# Tuning an antibody against a fibronectin type-III domain-containing protein

The target is a fibronectin type-III domain-containing protein from Verrucomicrobiota.

Target sequence, possibly a single domain: MLDLSISGDQVYVNWGWQGYSAFLDQCELQVDRADSKGFVMLAIDTTPGYTDTQPFPSAPAKWTYQAIYRVADNRVGQWSNAVSIAVGV

Starting Fv, with heavy (HC) and light (LC) chains each numbered sequentially: VH: QVHLVQSGSELKKPGASVKVSCKASGYTDTNYEIKWVRQAPGQGLEWMGWIDSFGGERAYAQGFTGRFVFSLDTSVDTAFLEISSLKTEDTGIYYCATHLRSSDSSSSRDREIFTVWGRGTLVTVSS VL: QSVLTQPPSASGTPGQSVNISCSGSSSNIGIMGVYWYQQLPGTAPKLLIYRNNKRSSGVPDRFSGSKSDTSASLAISGLRSEDEADYYCATYDLSLQIELFGGGTKLTVL

Predicted complex (target, then binder):
Amino acid sequence: MLDLSISGDQVYVNWGWQGYSAFLDQCELQVDRADSKGFVMLAIDTTPGYTDTQPFPSAPAKWTYQAIYRVADNRVGQWSNAVSIAVGV
Amino acid sequence: QVHLVQSGSELKKPGASVKVSCKASGYTDTNYEIKWVRQAPGQGLEWMGWIDSFGGERAYAQGFTGRFVFSLDTSVDTAFLEISSLKTEDTGIYYCATHLRSSDSSSSRDREIFTVWGRGTLVTVSS
Amino acid sequence: QSVLTQPPSASGTPGQSVNISCSGSSSNIGIMGVYWYQQLPGTAPKLLIYRNNKRSSGVPDRFSGSKSDTSASLAISGLRSEDEADYYCATYDLSLQIELFGGGTKLTVL
């Protein structure tokens, strides 16, 4: 599960280990910035929370995030539900 | 240092309810998890499930999806286990535990893992 | 009962070595690795080994862990009377989406 917020003109991506912290190595975060490129790599994160430093566009847009856990550089389990946040303006 | 302090032992009759507390202190991260573990007399350890501070998510292992309820009060960092409609087979020691990760090691899986346990709460259900 | 299989008991004499096995599957130990806990009588469990073979802080180096495919082993060398305890392997099962304990092994030091 992802929880998105705006902090200091940036998107903050909050995530948790969902009870599996001792067994997982990383969380892979991806973002679709509504730029026709689809989901792209944002980060491989090892502690909950990530600030997306991409500047907001001058026009309103919807950025969508998803995540998957990793063990030994392999994805495990399923992708999270995609979660969106309005940016710009 | 993280510490888990559990409430004292309980003696109950079948059909009653019990609420065990687990107060956490010393957390430096806002996202943490509390695991619950049961140990019946003379038996092994069983993971009951978990609750976390992220969105109040929780999950129960098979066999613990009915009369067992986890809750968390983040204002005082206290997790609770409530068991309703107590049965004599609910007798046992109930532990809370948390797994902690050292600050990140961006390059590897060499992160140190710690497991902190409460001392356990004995719940006795007897006619 | 337990998805992780441990022998129910093990024994040794002071100064010897003992191995405690833990058998799992490709959906748990094979992917997620193994943890080992020691439980002395009347006390809460204590983490000995995390991530297959890494000793928790403060654990003597006579305790060691290993993993091969879907099985794991806890080795205790230089056995001492204070090592008499119950030992549990633990992991997470990806298919069942639950944490698991093995059934535990009672170690007796004769």

All structures and binding effects here are computed, and none has been measured.

## The CDR3 loops and HC CDR2

The first variant is HC S105P, at a CDR3 serine that only grazes target Thr46. Its predicted binding is on par with that of the template, the best design so far, which stays unchanged. Proline makes no steady contact, and the position probably contributes little with either residue.

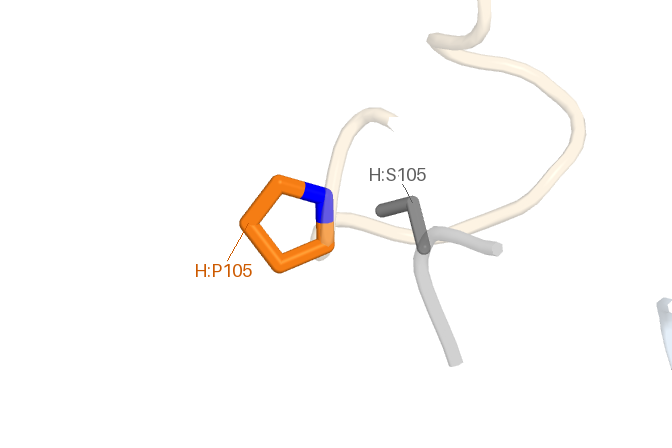
HC S105P, with the old side chain gray and the new one orange; target residues, blue in these close-ups, are too distant to appear. In every panel, a dashed line is a polar contact in that particular model; only those that persist from model to model count as bonds in the text.

LC L94Y + E99R changes two CDR3 residues: Leu94 rests on target Val76, and Glu99 on target Phe23. Against the template, the computed outcome is negative for binding. The variant cannot be placed on the target with confidence, so no contacts explain the loss. Added bulk or the reversed charge could be responsible.

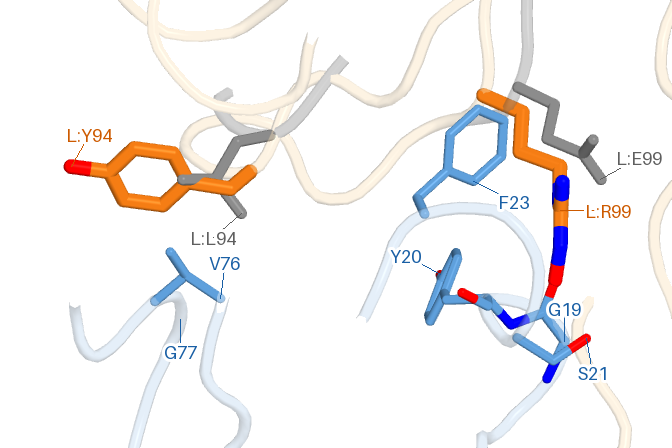
LC L94Y + E99R, with target Gly19, Tyr20, Phe23 and Val76.

In HC G55M + H99D, the CDR2 glycine has no steady contact to give up, while the CDR3 histidine lies against target Ala22. On this prediction, the pair would make binding much stronger, and it becomes the template. Met55 spreads over target Met1, Leu2, Asn14 and Trp15, and Asp99 keeps the Ala22 contact. Neighboring HC Phe54 trades packing on target Met1 and Asn14 for Trp17 and Pro48, and its backbone hydrogen-bonds to Asn14. A flexible, nonpolar methionine plausibly covers surface that glycine cannot reach, although the two substitutions are not separated here.

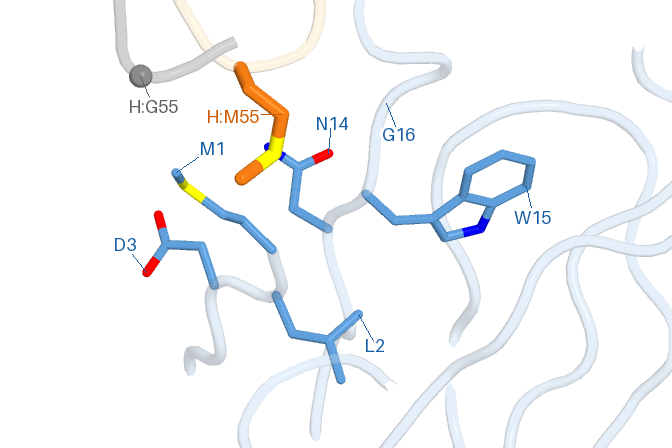
HC G55M, with target Met1, Leu2, Asn14 and Trp15.

HC R111L + LC E99R replaces an arginine that hydrogen-bonds to the backbone of target Asp25, along with the glutamate on target Phe23. The predicted outcome for target engagement is a loss. Leucine cannot make that bond and only brushes target Leu24 and Asp25. LC Arg99 keeps Phe23 and bonds to the target's Gly19 backbone, but HC Phe54 gives up its recently gained contacts. Either substitution could be at fault.

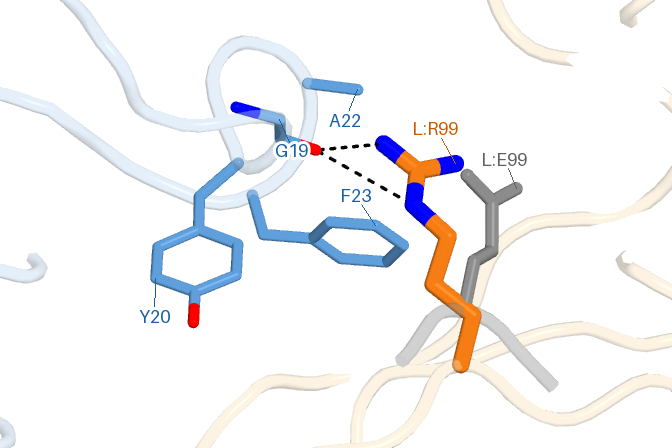
LC E99R, with target Gly19, Tyr20, Ala22 and Phe23.

HC D99F + R101T alters the aspartate on target Ala22 and an arginine that lies on target Trp17 while hydrogen-bonding to the backbone of Ser21, Leu24 and Asp25. This variant's modelled binding is far weaker than the template's, and no reliable placement emerges. Threonine is probably too short to replace arginine's bonds, and phenylalanine may crowd the site.

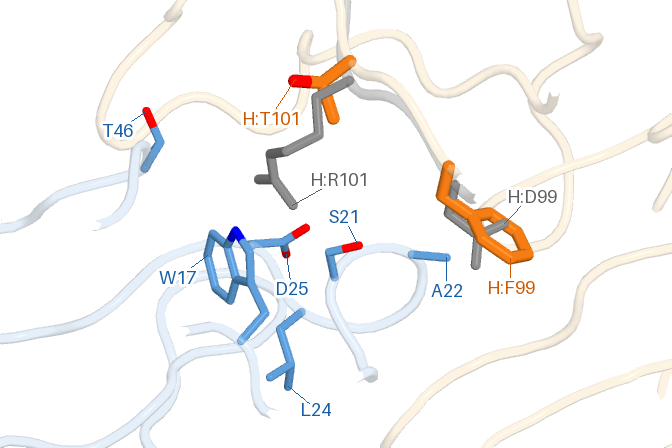
HC D99F + R101T, with target Trp17, Ser21, Ala22, Leu24 and Asp25.

HC D99G removes the side chain against target Ala22 and changes nothing else. The computed result is negative for binding. Glycine hardly reaches target Ser21 or Ala22, and LC Tyr35 also loses its packing on Ala22. A compact side chain here seems to help seat this short target helix.

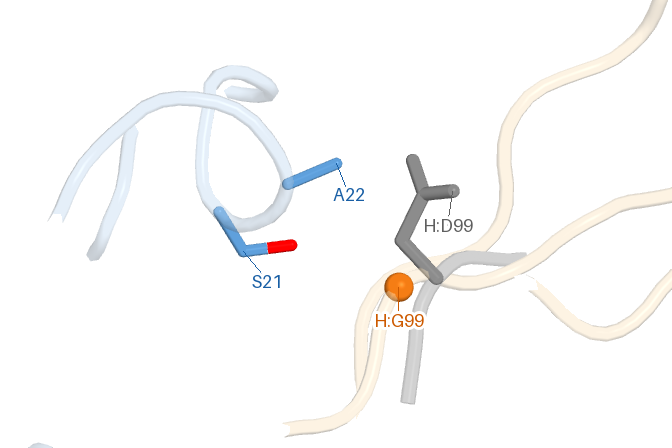
HC D99G, with target Ser21 and Ala22.

## The light chain around target Tyr20 and Phe23

HC T115A + LC Y92W pairs a threonine that has no steady target contact with a tyrosine that sits on target Tyr20 and Phe23. The prediction is that binding would be stronger, so both substitutions enter the template. Ala115 stays clear of the target. Trp92 retains both aromatic partners and extends to target Gly19, while LC Leu94 picks up Tyr20. The broader indole ring may cover this patch more fully.

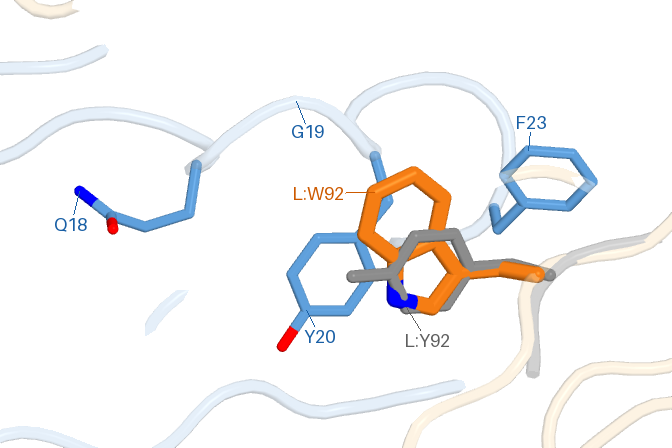
LC Y92W, with target Gln18, Gly19, Tyr20 and Phe23.

LC W92Y exchanges that tryptophan, on target Gly19, Tyr20 and Phe23, for tyrosine while keeping HC Ala115. The expected effect on engagement is a loss. Tyrosine holds Tyr20 and Phe23 but misses Gly19. This isolates a benefit from Trp92, probably through its reach, and leaves the value of Ala115 unsettled.

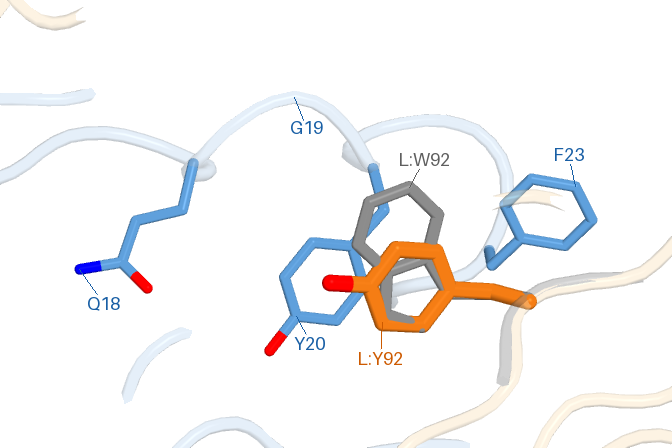
LC W92Y, with target Gln18, Gly19, Tyr20 and Phe23.

LC I31V + M32D moves to CDR1, where Ile31 touches target Val76 and Met32 nestles against target Tyr20, Phe23 and Leu24. Predicted binding for this variant is much weaker than for the template, with no trustworthy bound structure. Burying a charged aspartate among nonpolar side chains is a likely cost, and the shorter valine may add to it.

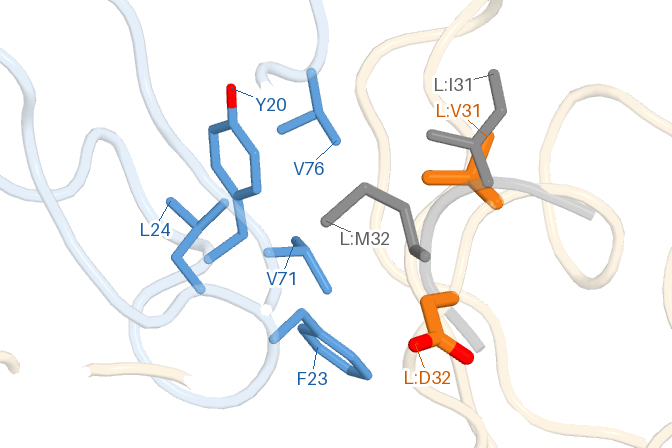
LC I31V + M32D laid onto the earlier design's pose, with target Tyr20, Phe23, Leu24, Val71 and Val76.

LC R51T + W92F changes the CDR2 arginine that forms a salt bridge with target Asp25, plus the tryptophan on target Gly19, Tyr20 and Phe23. Relative to the template, the computed outcome is strongly negative. Thr51 has no steady contact, and Phe92, like tyrosine, falls short of Gly19. HC Arg109 also loses a salt bridge to target Asp73. Lost charge pairing and a smaller ring may both contribute.

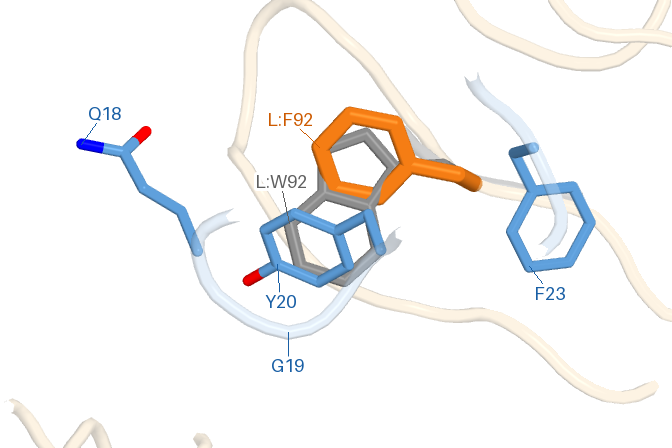
LC W92F, with target Gln18, Gly19, Tyr20 and Phe23.

LC I31V + T91V shortens the isoleucine on target Val76 and replaces a threonine at the edge of target Phe23. On this prediction, binding would be weaker. Val91 remains marginal, Val31 loses Val76, and LC Met32 shifts from target Tyr20 and Leu24 toward Val71. Isoleucine's extra carbon may help hold the loop against the target, but T91V could share the blame.

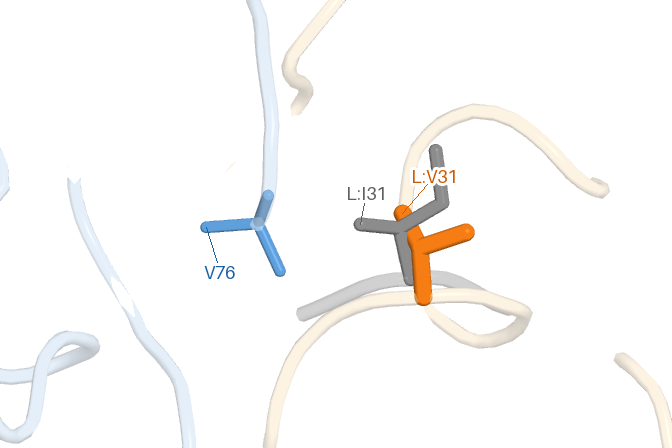
LC I31V, with target Val76.

## The heavy chain near target Ser21

HC D52S + R101L replaces a CDR2 aspartate that skims target Gly16, and the arginine that contacts target Trp17 and the backbone of Ser21, Leu24 and Asp25. The modelled outcome is a loss of engagement. Ser52 has no steady contact, Leu101 merely rests on Ser21, and HC Glu33 loses its bonds to that serine. Backbone carbonyls pair with hydrogen-bond donors, which leucine's side chain lacks. That is a plausible cause, though Arg101 is not changed alone.

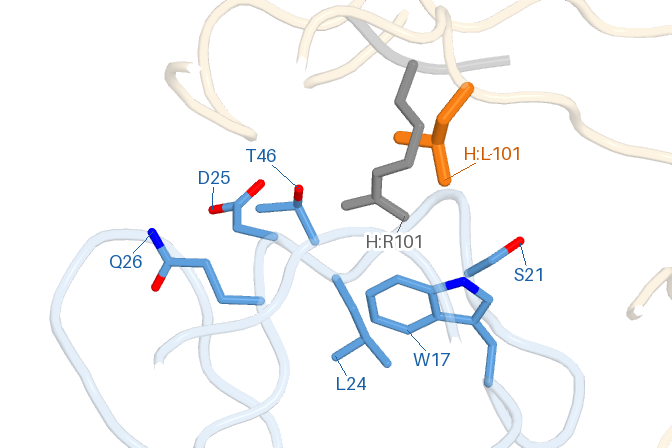
HC R101L, with target Trp17, Ser21, Leu24 and Asp25.

HC F114E introduces a charge at a CDR3 phenylalanine that has no steady target contact. This variant is predicted to bind more strongly than the template and takes its place. Glu114 makes no steady contact either, but HC Asp99 now packs against and hydrogen-bonds to target Ser21, while HC Glu33 loses its bond to the serine's side chain. The effect appears indirect, perhaps a change in how the loop sits.

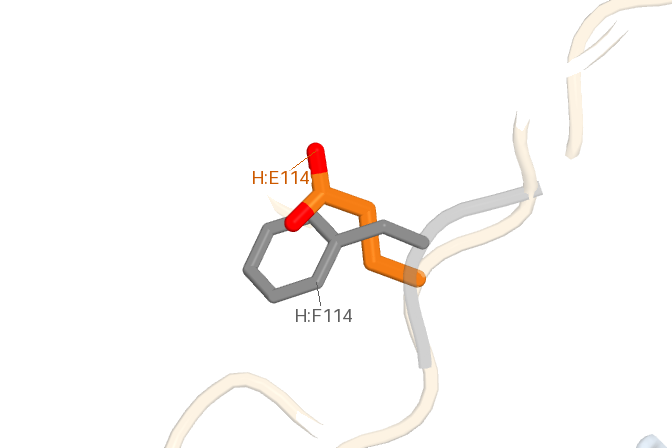
HC F114E, with no target residue close enough to be drawn.

## LC CDR1 and CDR3

LC M32L swaps a methionine that now contacts target Tyr20, Phe23, Leu24, Val71 and Val76. The computed comparison is flat, so the template keeps methionine. Leucine lets go of Leu24 and Val71 but holds the rest. Its nonpolar bulk seems sufficient in these surroundings.

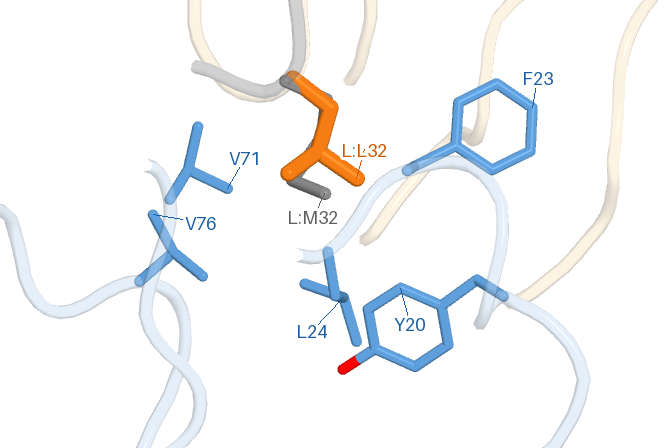
LC M32L, with target Tyr20, Phe23, Leu24, Val71 and Val76.

LC W92Y revisits the tryptophan on target Gly19, Tyr20 and Phe23, now with HC Glu114 present. The prediction is that binding would be weaker. Gly19 again drops out of reach, and HC Asp99 gives up target Ser21 as HC Glu33 regains its bond there. The indole may therefore also influence how the target meets the heavy chain.

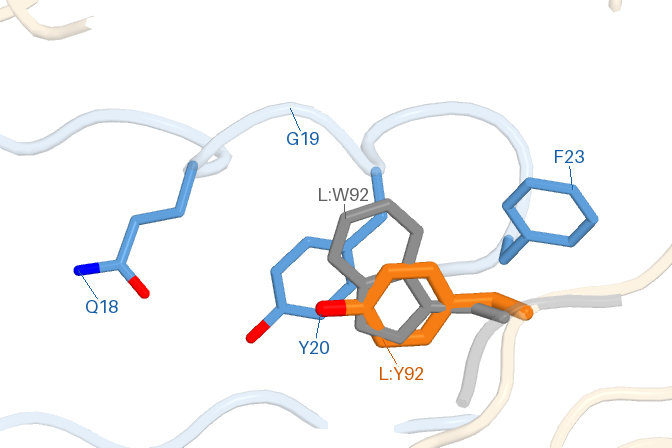
LC W92Y, with target Gln18, Gly19, Tyr20 and Phe23.

LC M32L + W92Y combines these substitutions at two residues that share target Tyr20 and Phe23. The predicted outcome is a large loss, beyond that of W92Y alone. Tyr92 misses target Gly19, HC Asp99 loses target Ser21, and Leu32 now only skirts target Phe23, Leu24 and Val71. Leucine appears to be tolerated when Trp92 supports the patch, so a neutral substitution need not stay neutral in combination.

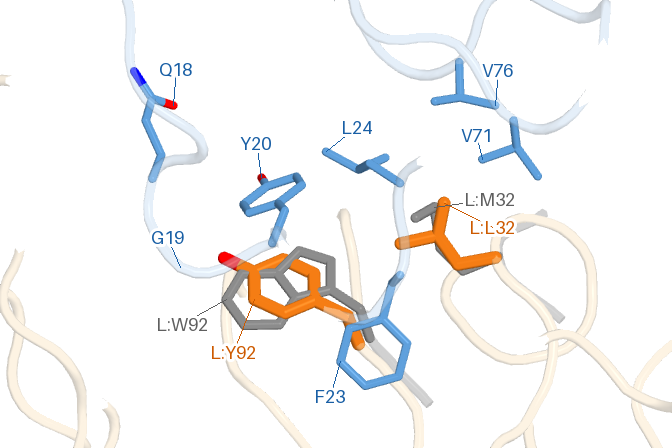
LC M32L + W92Y, with target Gly19, Tyr20, Phe23, Leu24, Val71 and Val76.

LC Q97E adds a negative charge at a CDR3 glutamine with no steady target contact. Its computed binding is weaker than the template's, and it is not kept. Glu97 lightly touches target Tyr20, while LC Met32 loses that ring. The charge may unsettle the aromatic patch, but the contacts offer no firm explanation.

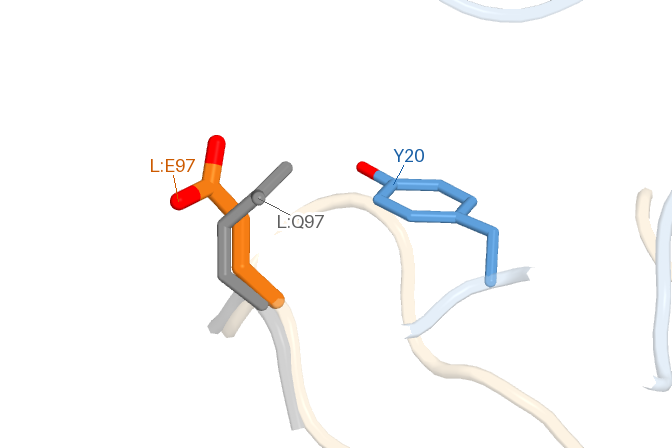
LC Q97E, with target Tyr20.

## What this target wants

The best design overall carries HC G55M + H99D + F114E + T115A and LC Y92W. It is predicted to bind far better than the starting antibody, with moderate confidence in the modelled interface.

Final sequence: VH: QVHLVQSGSELKKPGASVKVSCKASGYTDTNYEIKWVRQAPGQGLEWMGWIDSFMGERAYAQGFTGRFVFSLDTSVDTAFLEISSLKTEDTGIYYCATDLRSSDSSSSRDREIEAVWGRGTLVTVSS VL: QSVLTQPPSASGTPGQSVNISCSGSSSNIGIMGVYWYQQLPGTAPKLLIYRNNKRSSGVPDRFSGSKSDTSASLAISGLRSEDEADYYCATWDLSLQIELFGGGTKLTVL

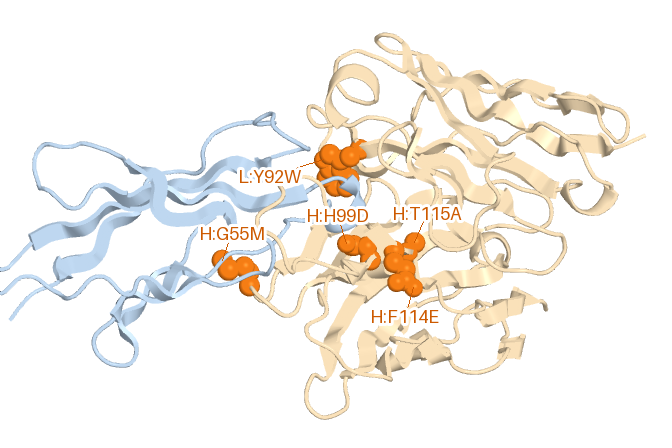
The whole final complex, with the target pale blue, the binder pale orange and side chains that differ from the start as orange spheres.

The predictions favor broad nonpolar coverage of target Gly19, Tyr20 and Phe23 and of nearby Leu24, Val71 and Val76. That means tryptophan at LC 92, methionine at LC 32 (or leucine, provided Trp92 stays), and probably isoleucine at LC 31. At the patch around target Met1, Asn14 and Trp15, they favor a long nonpolar side chain such as HC Met55 beside Phe54, although that gain arrives together with Asp99.

Around target Ser21, the favored residues are polar: a compact aspartate at HC 99, and Glu33 and Arg101 on the same chain to hydrogen-bond with the target's backbone. LC Arg51 and HC Arg109 supply positive partners for target Asp25 and Asp73. Glutamate at HC 114 appears to help from outside the contact surface.

The predictions disfavor smaller rings at LC 92, glycine at HC 99 and glutamate at LC 97. On the less direct evidence of paired substitutions, they also argue against aspartate at LC 32, arginine at LC 99, and replacing the arginines at HC 101, HC 111 or LC 51 with shorter, uncharged side chains.